# Tuning a nanobody against the thioredoxin domain of DsbD

The target is the thioredoxin domain of DsbD, a thiol:disulfide interchange protein from *Haemophilus influenzae*.

Target sequence: TTTQSAVENMPVSQVKFKQIKNTEELDRTLAENPHSIAMLDLYADWCVACKEFEKLTFSDPQVQQQFQNILLLQVNMTKNSPENKALMERFNVMGLPTILFFDQQNNEIQGSRVTGFMDADAFSNWLKALH

Starting nanobody (VHH): QVQLQESGGGLVQAGGSLRLSCAASGRTSSIEYMGWFRQAPGKEREFVATVNVNTGFTVYADFVKGRFTLSRDNAKNMVYLQMNSLKPEDTAVYYCGADTSPFGGGPNGDYTYWGQGTQVTVSS

The two are predicted to dock like this:
């Protein structure tokens, strides 16, 4: 009895990230944030820890529930474009993944930056502590 | 204080297979990520396949398209790259890298430690 019914339509709560291309778009988007917190996820196709975040952490139901109250932004850093370099310099980003959190005044929340992979339980608690 | 030793390179005909090996020694408990990168003459080093050594999660470059498989032997601190259906454009020096940071590397492999490289040559 190895046959399992496929329930491919079962809900997987996946809050969508807004893709940000440059600093100007970031500033505009942060200024219009309807939530108390914004999250900027810097990722790349070559970044294994970034893909782990997506598959193992961001997809977790507890994390997804927390995401409902956060403006979710992503920047694809796969290429070393001038726009990507400007973002890296602006935030002094040393590697990926780097996740930045911003308050309603568009300031990075002190002590909140995540660097490197964090599992779902740890990340859920991190998000709760920001509120 | 991590040393990496690659092996398994060589000359192979198009369509053939090779298996690369990378042995890690030294302070291996500090390694977070390991992987394979390659550099063809006149080109930048490029990401091929990497793994989180603690979780086994593996990422492949798009050009791999299922032809290469990264595997690990944790007891021996080894990673392997099984390369099938090789093409002449796969010709390059293949480097093993190990990274001790919480980051997942960089576009040209900004890993902490590197092996000496092993030549893979695929003849048409």
């Amino acid at each position: 009895t190895t046959t399992q019914s496929a329930v491919e339509n079962m809900p997987v709560s996946q809050v969508k990230f807004k893709q940000i291309k440059n600093t100007e778009e970031l500033d505009r988007t942060l200024a219009e944030n309807p939530h108390s917190i914004a999250m900027l996820d810097l990722y790349a196709d070559w970044c294994v820890a970034c893909k782990e975040f997506e598959k193992l952490t961001f997809s977790d139901p507890q994390v997804q529930q927390q995401f409902q109250n956060i403006l979710l932004l992503q920047v694809n850093m796969t290429k070393n474009s001038p726009e990507n370099k400007a973002l890296m310099e602006r935030f002094n980003v040393m590697g990926l993944p780097t996740i930045l959190f911003f308050d309603q005044q568009n300031n990075e929340i002190q002590g909140s930056r995540v660097t490197g992979f964090m599992d779902a339980d740890a990340f859920s608690n991190w998000l709760k502590a920001l509120h | 204080q991590v040393q990496l030793q690659e092996s398994g390179g060589g000359l192979v005909q198009a369509g053939g297979s090779l298996r690369l090996s990378c042995a890690a020694s030294g302070r291996t408990s500090s390694i977070e990520y390991m992987g394979w990168f390659r550099q063809a003459p006149g080109k930048e080093r490029e990401f091929v396949a990497t793994v989180n050594v603690n979780t086994g999660f593996t990422v492949y470059a798009d050009f791999v398209k299922g032809r290469f498989t990264l595997s690990r032997d944790n007891a021996k601190n080894m990673v392997y790259l099984q390369m099938n259906s090789l093409k002449p454009e796969d010709t390059a020096v293949y480097y093993c890298g190990a990274d001790t940071s919480p980051f997942g590397g960089g576009p040209n492999g900004d890993y902490t430690y590197w092996g000496q490289g092993t030549q893979v040559t695929v003849s048409s």

The target site combines helical residues, including Val48, Lys51 and Glu52, with loops bearing Trp46, Met77, Val93 to Pro97, and Thr115. Numbering is sequential along each chain, not by an antibody scheme.

All structures and binding effects here are computed, not measured. Each round mutates the running best, initially the starting nanobody, and is judged against it.

## Round 1

Binder Val59 in CDR2 rests against target Val48 and Lys51, while Gly105 in CDR3 grazes target Trp46. What do V59Y and G105F do?

Prediction: The pair is predicted to diminish binding and is dropped. No reliable pose emerges; the added rings may crowd the interface.

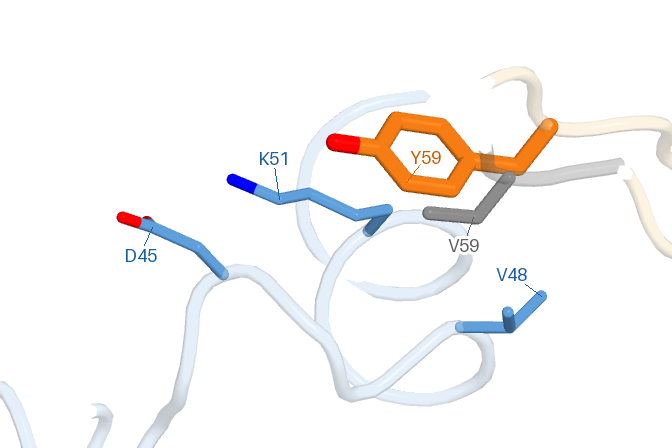
V59Y near target Asp45, Val48 and Lys51, with the old side chain gray, the new one orange and target residues blue. Throughout, dashed lines are the polar contacts of just the one model drawn; only those that persist from model to model count as bonds in the text.

## Round 2

Binder Tyr111 in CDR3 makes no consistent target contact. Does Y111P matter?

Prediction: Predicted binding is reduced, so the starting design stays. The variant cannot be placed with confidence, and contacts offer no explanation.

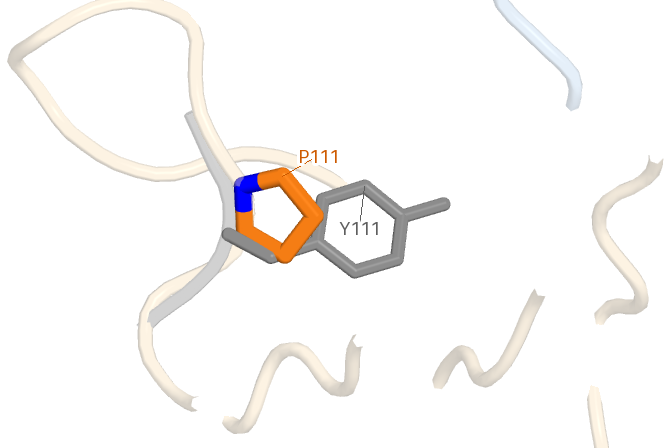
Y111P laid onto the earlier pose, with no target residue near enough to draw.

## Round 3

Binder Asn52 and Thr55 in CDR2 hydrogen-bond to target Glu52. How do N52Y and T55R fare?

Prediction: They bring a predicted loss and are discarded. The pose is uncertain. Although arginine complements glutamate's charge, these larger side chains may not fit where short polar ones did.

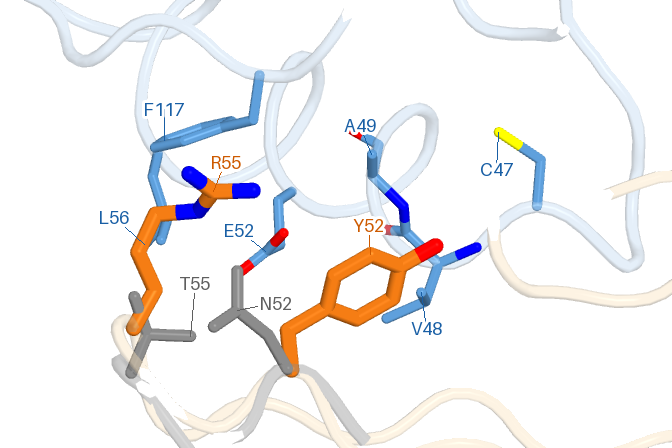
N52Y and T55R laid onto the earlier pose, near target Val48, Ala49, Glu52 and Phe117.

## Round 4

Binder Phe57 in CDR2 lies against target Val48, Lys51, Glu52 and Lys55. In CDR3, Phe103 meets target Gly95, Leu96 and Thr115, and Gly104 brushes target Trp46, Val48 and Leu96. What follows from F57L, F103W and G104S?

Prediction: The set is predicted to diminish binding and is not kept. Without a dependable pose, lost helix coverage at 57 and crowding at 103 are only guesses.

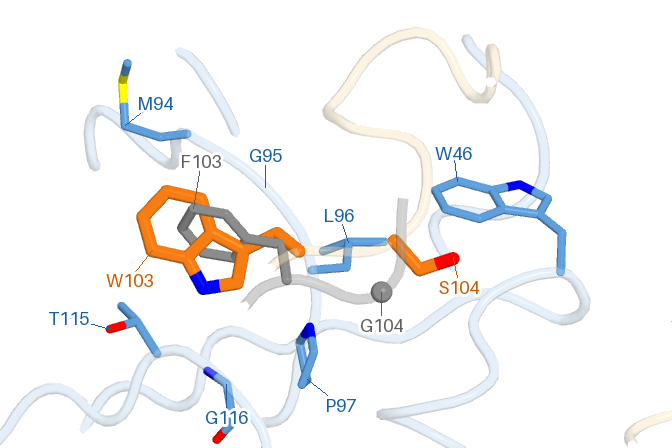
F103W and G104S beside target Trp46, Gly95, Leu96 and Thr115.

## Round 5

Binder Asn54 in CDR2 has no regular target partner. In CDR3, Gly104 skims target Trp46, Val48 and Leu96, and Gly106 skims the same tryptophan. What do N54R, G104Q and G106L do?

Prediction: Predicted binding is improved, making this the running best. Binder Gln104 leans on target Trp46, hydrogen-bonds to the backbone of target Val48 and pairs backbone to backbone with target Leu96. Binder Leu106 nestles among target Trp46, Met77, Met88 and Val93 to Leu96, forming a main-chain hydrogen bond with Met94. Binder Pro107 gains contact with target Asn80, while Arg54 stays unengaged.

Filling a hydrophobic pocket and satisfying backbone groups probably explain the gain, though no mutation is tested alone.

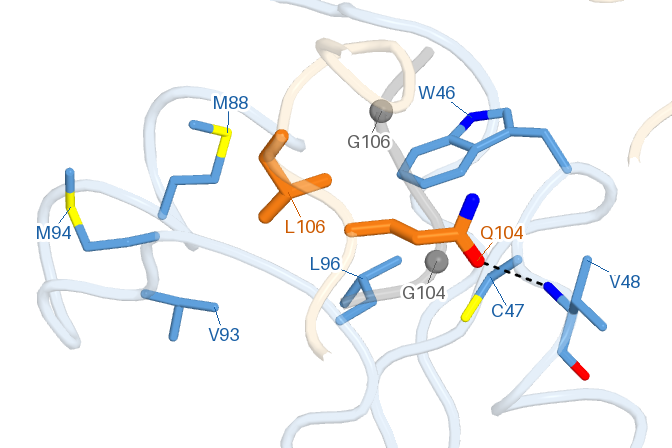
G104Q and G106L among target Trp46, Val48, Met88, Met94 and Leu96, with the old binder laid onto the new pose.

## Round 6

Binder Leu106 occupies the pocket between target Trp46, Met77, Met88 and Val93 to Leu96. What does L106W change?

Prediction: Predicted binding is essentially unchanged, and leucine stays. Tryptophan keeps the bond to target Met94, reaches target Asn80, Asn84 and Lys85, and hydrogen-bonds to the target's Met77 backbone. This may offset the packing lost along target Val93 to Gly95, and between binder Phe47 and target Asp45.

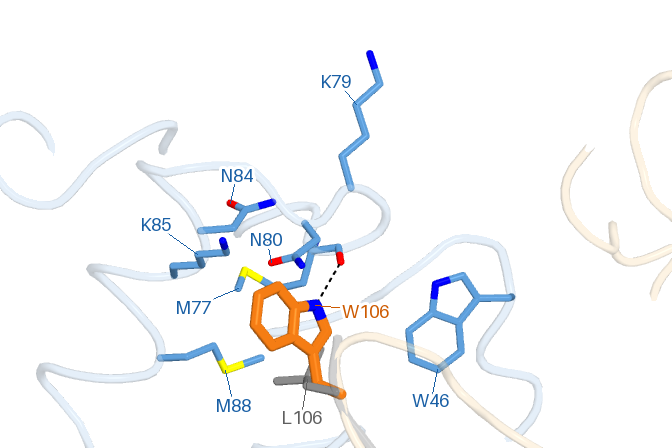
L106W with target Trp46, Met77, Asn80, Asn84, Lys85 and Met88.

## Round 7

Binder Phe57 contacts target Lys51, Glu52 and Lys55, binder Val59 contacts target Val48 and Lys51, and binder Leu106 fills the pocket. What about F57Y, V59H and L106F?

Prediction: The result is a predicted loss, and the running best stands. Binder Tyr57 adds contact with target Val48, and binder His59 hydrogen-bonds to the target's Asp45 backbone. However, Phe106 loses target Val93 and the Met94 hydrogen bond, while binder Phe47 and Pro107 release target Asp45 and Asn80, respectively. The phenyl ring may seat the loop poorly, but the CDR2 mutations could also contribute.

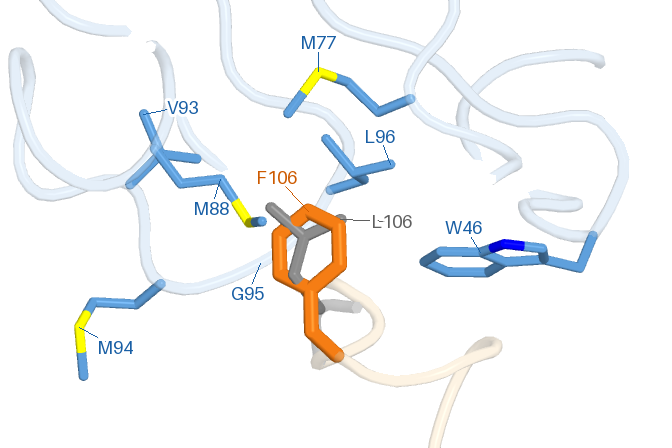
L106F amid target Trp46, Met77, Met88 and Val93 to Leu96.

## Round 8

In CDR3, Pro107 sits against target Asn80 and Gly109 lightly touches target Trp46. How do P107A and G109E perform?

Prediction: They are predicted to diminish binding and are set aside. No trustworthy pose results. Proline restricts the backbone and glycine permits unusual turns, so either replacement might reshape the loop.

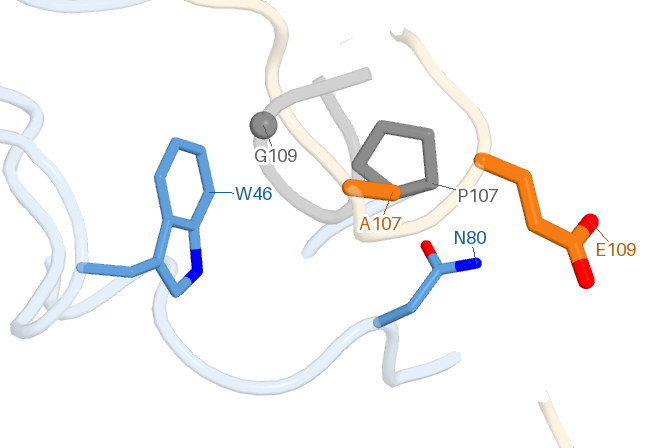
P107A and G109E near target Trp46 and Asn80.

## Round 9

Binder Val59 touches target Val48 and Lys51, and binder Phe103 covers target Gly95, Leu96 and Thr115. What comes of V59A and F103N?

Prediction: Predicted binding is about the same, and neither is adopted. Ala59 retains valine's partners. Asn103 still meets target Gly95 and Leu96 and hydrogen-bonds to the target's Thr115 backbone, suggesting that position 103 does not need a ring.

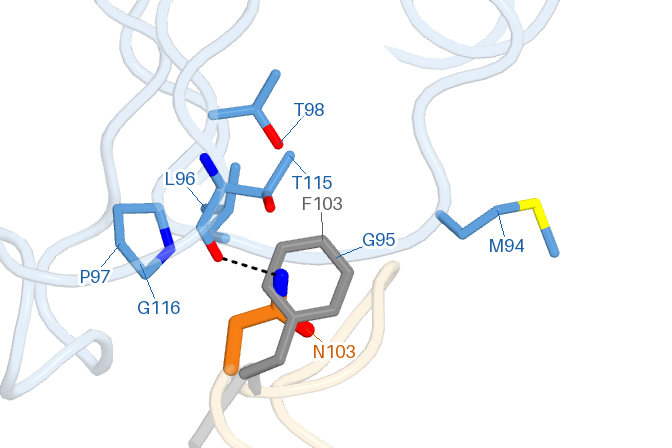
F103N beside target Gly95, Leu96 and Thr115.

## Round 10

Binder Tyr111 still lacks a consistent target contact. What does Y111P do in the present running best?

Prediction: It yields a large predicted gain and is carried forward. Pro111 has no lasting target contact either, and binder Phe47 loses target Asp45, so contacts do not explain the result. Proline may favor the CDR3 shape that seats Gln104 and Leu106, which were absent when the same mutation fared worse in round 2.

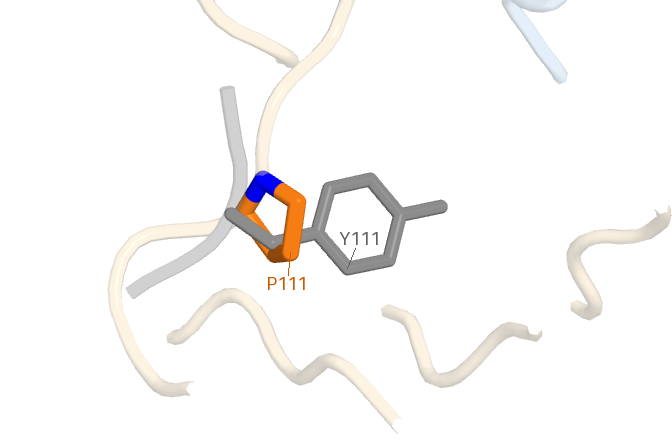
Y111P, with no target residue close enough to show.

## Round 11

Binder Thr55 hydrogen-bonds to target Glu52, and binder Leu106 sits in the pocket, bonded to target Met94. What is the effect of T55H and L106D?

Prediction: Predicted binding is sharply reduced, and both are rejected. His55 keeps the bond to target Glu52 and binder Phe103 gains target Thr115, but Asp106 merely grazes target Trp46. The cost of burying a charge among hydrophobic residues is a likely cause, although T55H may share the blame.

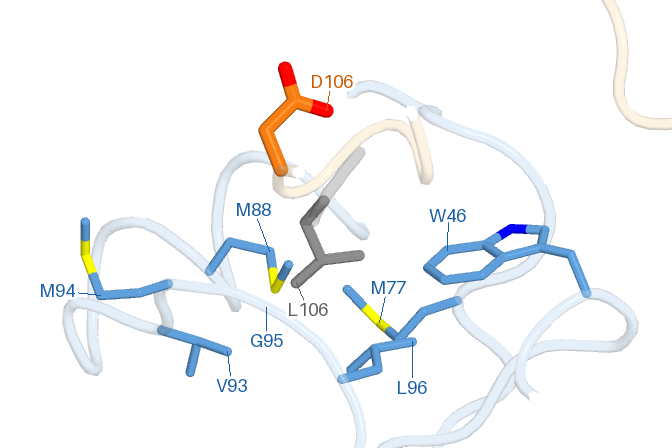
L106D with target Trp46, Met77, Met88 and Val93 to Leu96.

## Round 12

Binder Pro107 rests on target Asn80. How does P107K fare?

Prediction: This mutation is predicted to diminish binding, so proline remains. Lysine finds no stable partner. Binder Phe103 picks up target Met94, but binder Leu106 loses target Trp46, Met77 and its Met94 hydrogen bond. Proline probably helps hold its neighbor in the pocket.

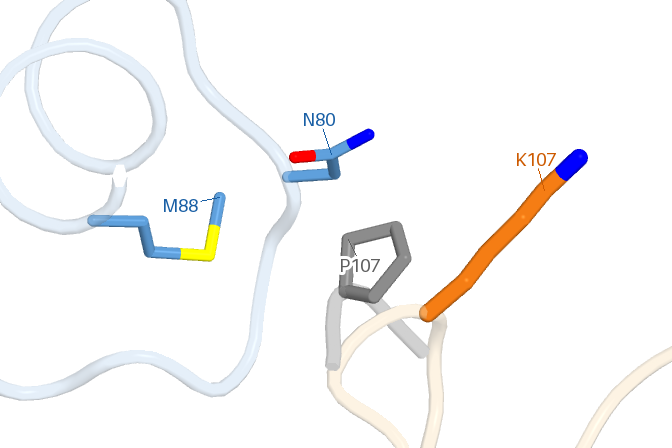
P107K near target Asn80 and Met88.

## Round 13

In CDR3, Pro102 brushes target Pro97 and Thr115, while Phe103 lies on target Gly95 and Leu96. What happens with P102D and F103L?

Prediction: Together they are predicted to boost binding, and they join the running best. Asp102 only skims target Leu96 and Pro97, and Leu103 settles against target Thr115. These sparse contacts do not explain the gain; the loop may simply sit with less strain.

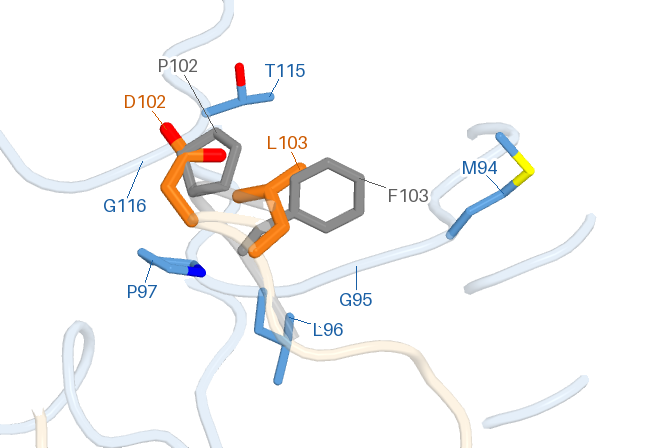
P102D and F103L beside target Gly95, Leu96, Pro97 and Thr115.

## Round 14

Binder Tyr33 in CDR1 contacts target Val48, and binder Leu103 contacts target Thr115. What do Y33W and L103R bring?

Prediction: A large predicted loss rules them out. Trp33 still meets target Val48, while Arg103 touches target Gly95 and Thr115 and hydrogen-bonds to target Thr98 and the Gly95 backbone. Binder Thr50, however, loses target Val48. Tryptophan may crowd that patch, or arginine's bonds may not repay the cost of shedding water.

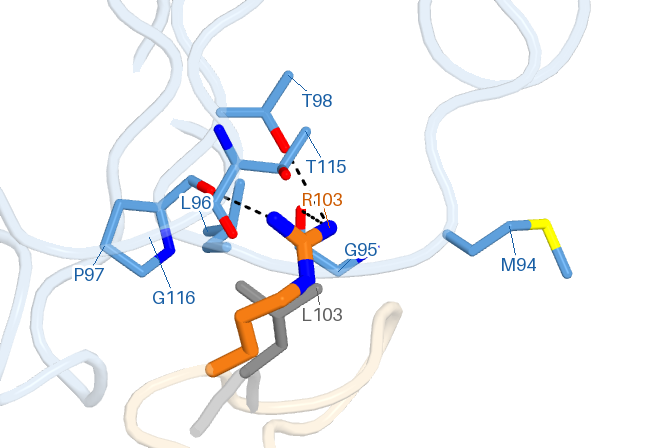
L103R with target Gly95, Thr98 and Thr115.

## Round 15

Binder Thr55 hydrogen-bonds to target Glu52, and binder Gly109 just reaches target Trp46. What results from T55H and G109F?

Prediction: Predicted binding is greatly reduced, and neither is retained. Phe109 lies against target Trp46 and binder Gln104 gains target Cys47. His55 bonds to target Glu52, but binder Asn52 no longer does. Histidine may disturb this polar cluster, or replacing glycine may strain CDR3. T55H also features in round 11's large loss but is never isolated.

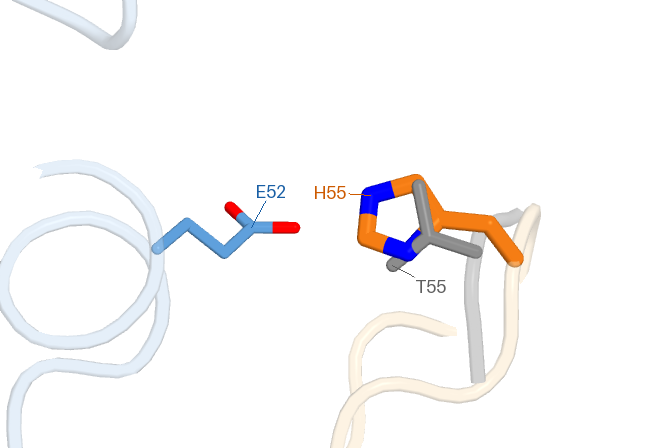
T55H beside target Glu52.

## What the target wants

The overall best design comes from round 13 and carries N54R, P102D, F103L, G104Q, G106L and Y111P. It shows a large predicted gain over the start, with a confidently modelled interface.

Final sequence: QVQLQESGGGLVQAGGSLRLSCAASGRTSSIEYMGWFRQAPGKEREFVATVNVRTGFTVYADFVKGRFTLSRDNAKNMVYLQMNSLKPEDTAVYYCGADTSDLQGLPNGDPTYWGQGTQVTVSS

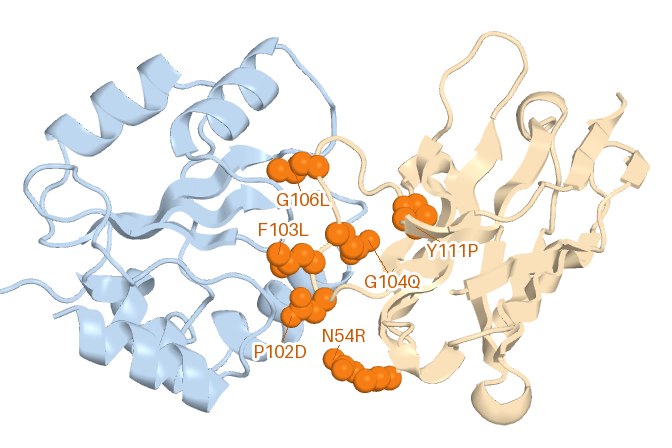
The final complex, with the target pale blue, the binder pale orange and side chains that differ from the start as orange spheres.

The predictions favor a CDR3 anchored by hydrophobic packing and backbone hydrogen bonds: glutamine at 104, leucine at 106 (tryptophan does about as well) and proline at 107. Proline at 111 helps only after round 5's mutations. Asp102 and Leu103 are favored as a pair.

Along the target helix, they favor keeping binder Tyr33, Thr50, Phe57 and a small residue at 59 around target Val48, with short, polar Asn52 and Thr55 facing target Glu52. Framework Phe47 rests on target Trp46.

They disfavor lysine at binder position 107 and, on evidence from combined mutations only, aspartate at 106, arginine or tryptophan at 103, and larger residues at 33, 52, 55, 59, 105 and 109.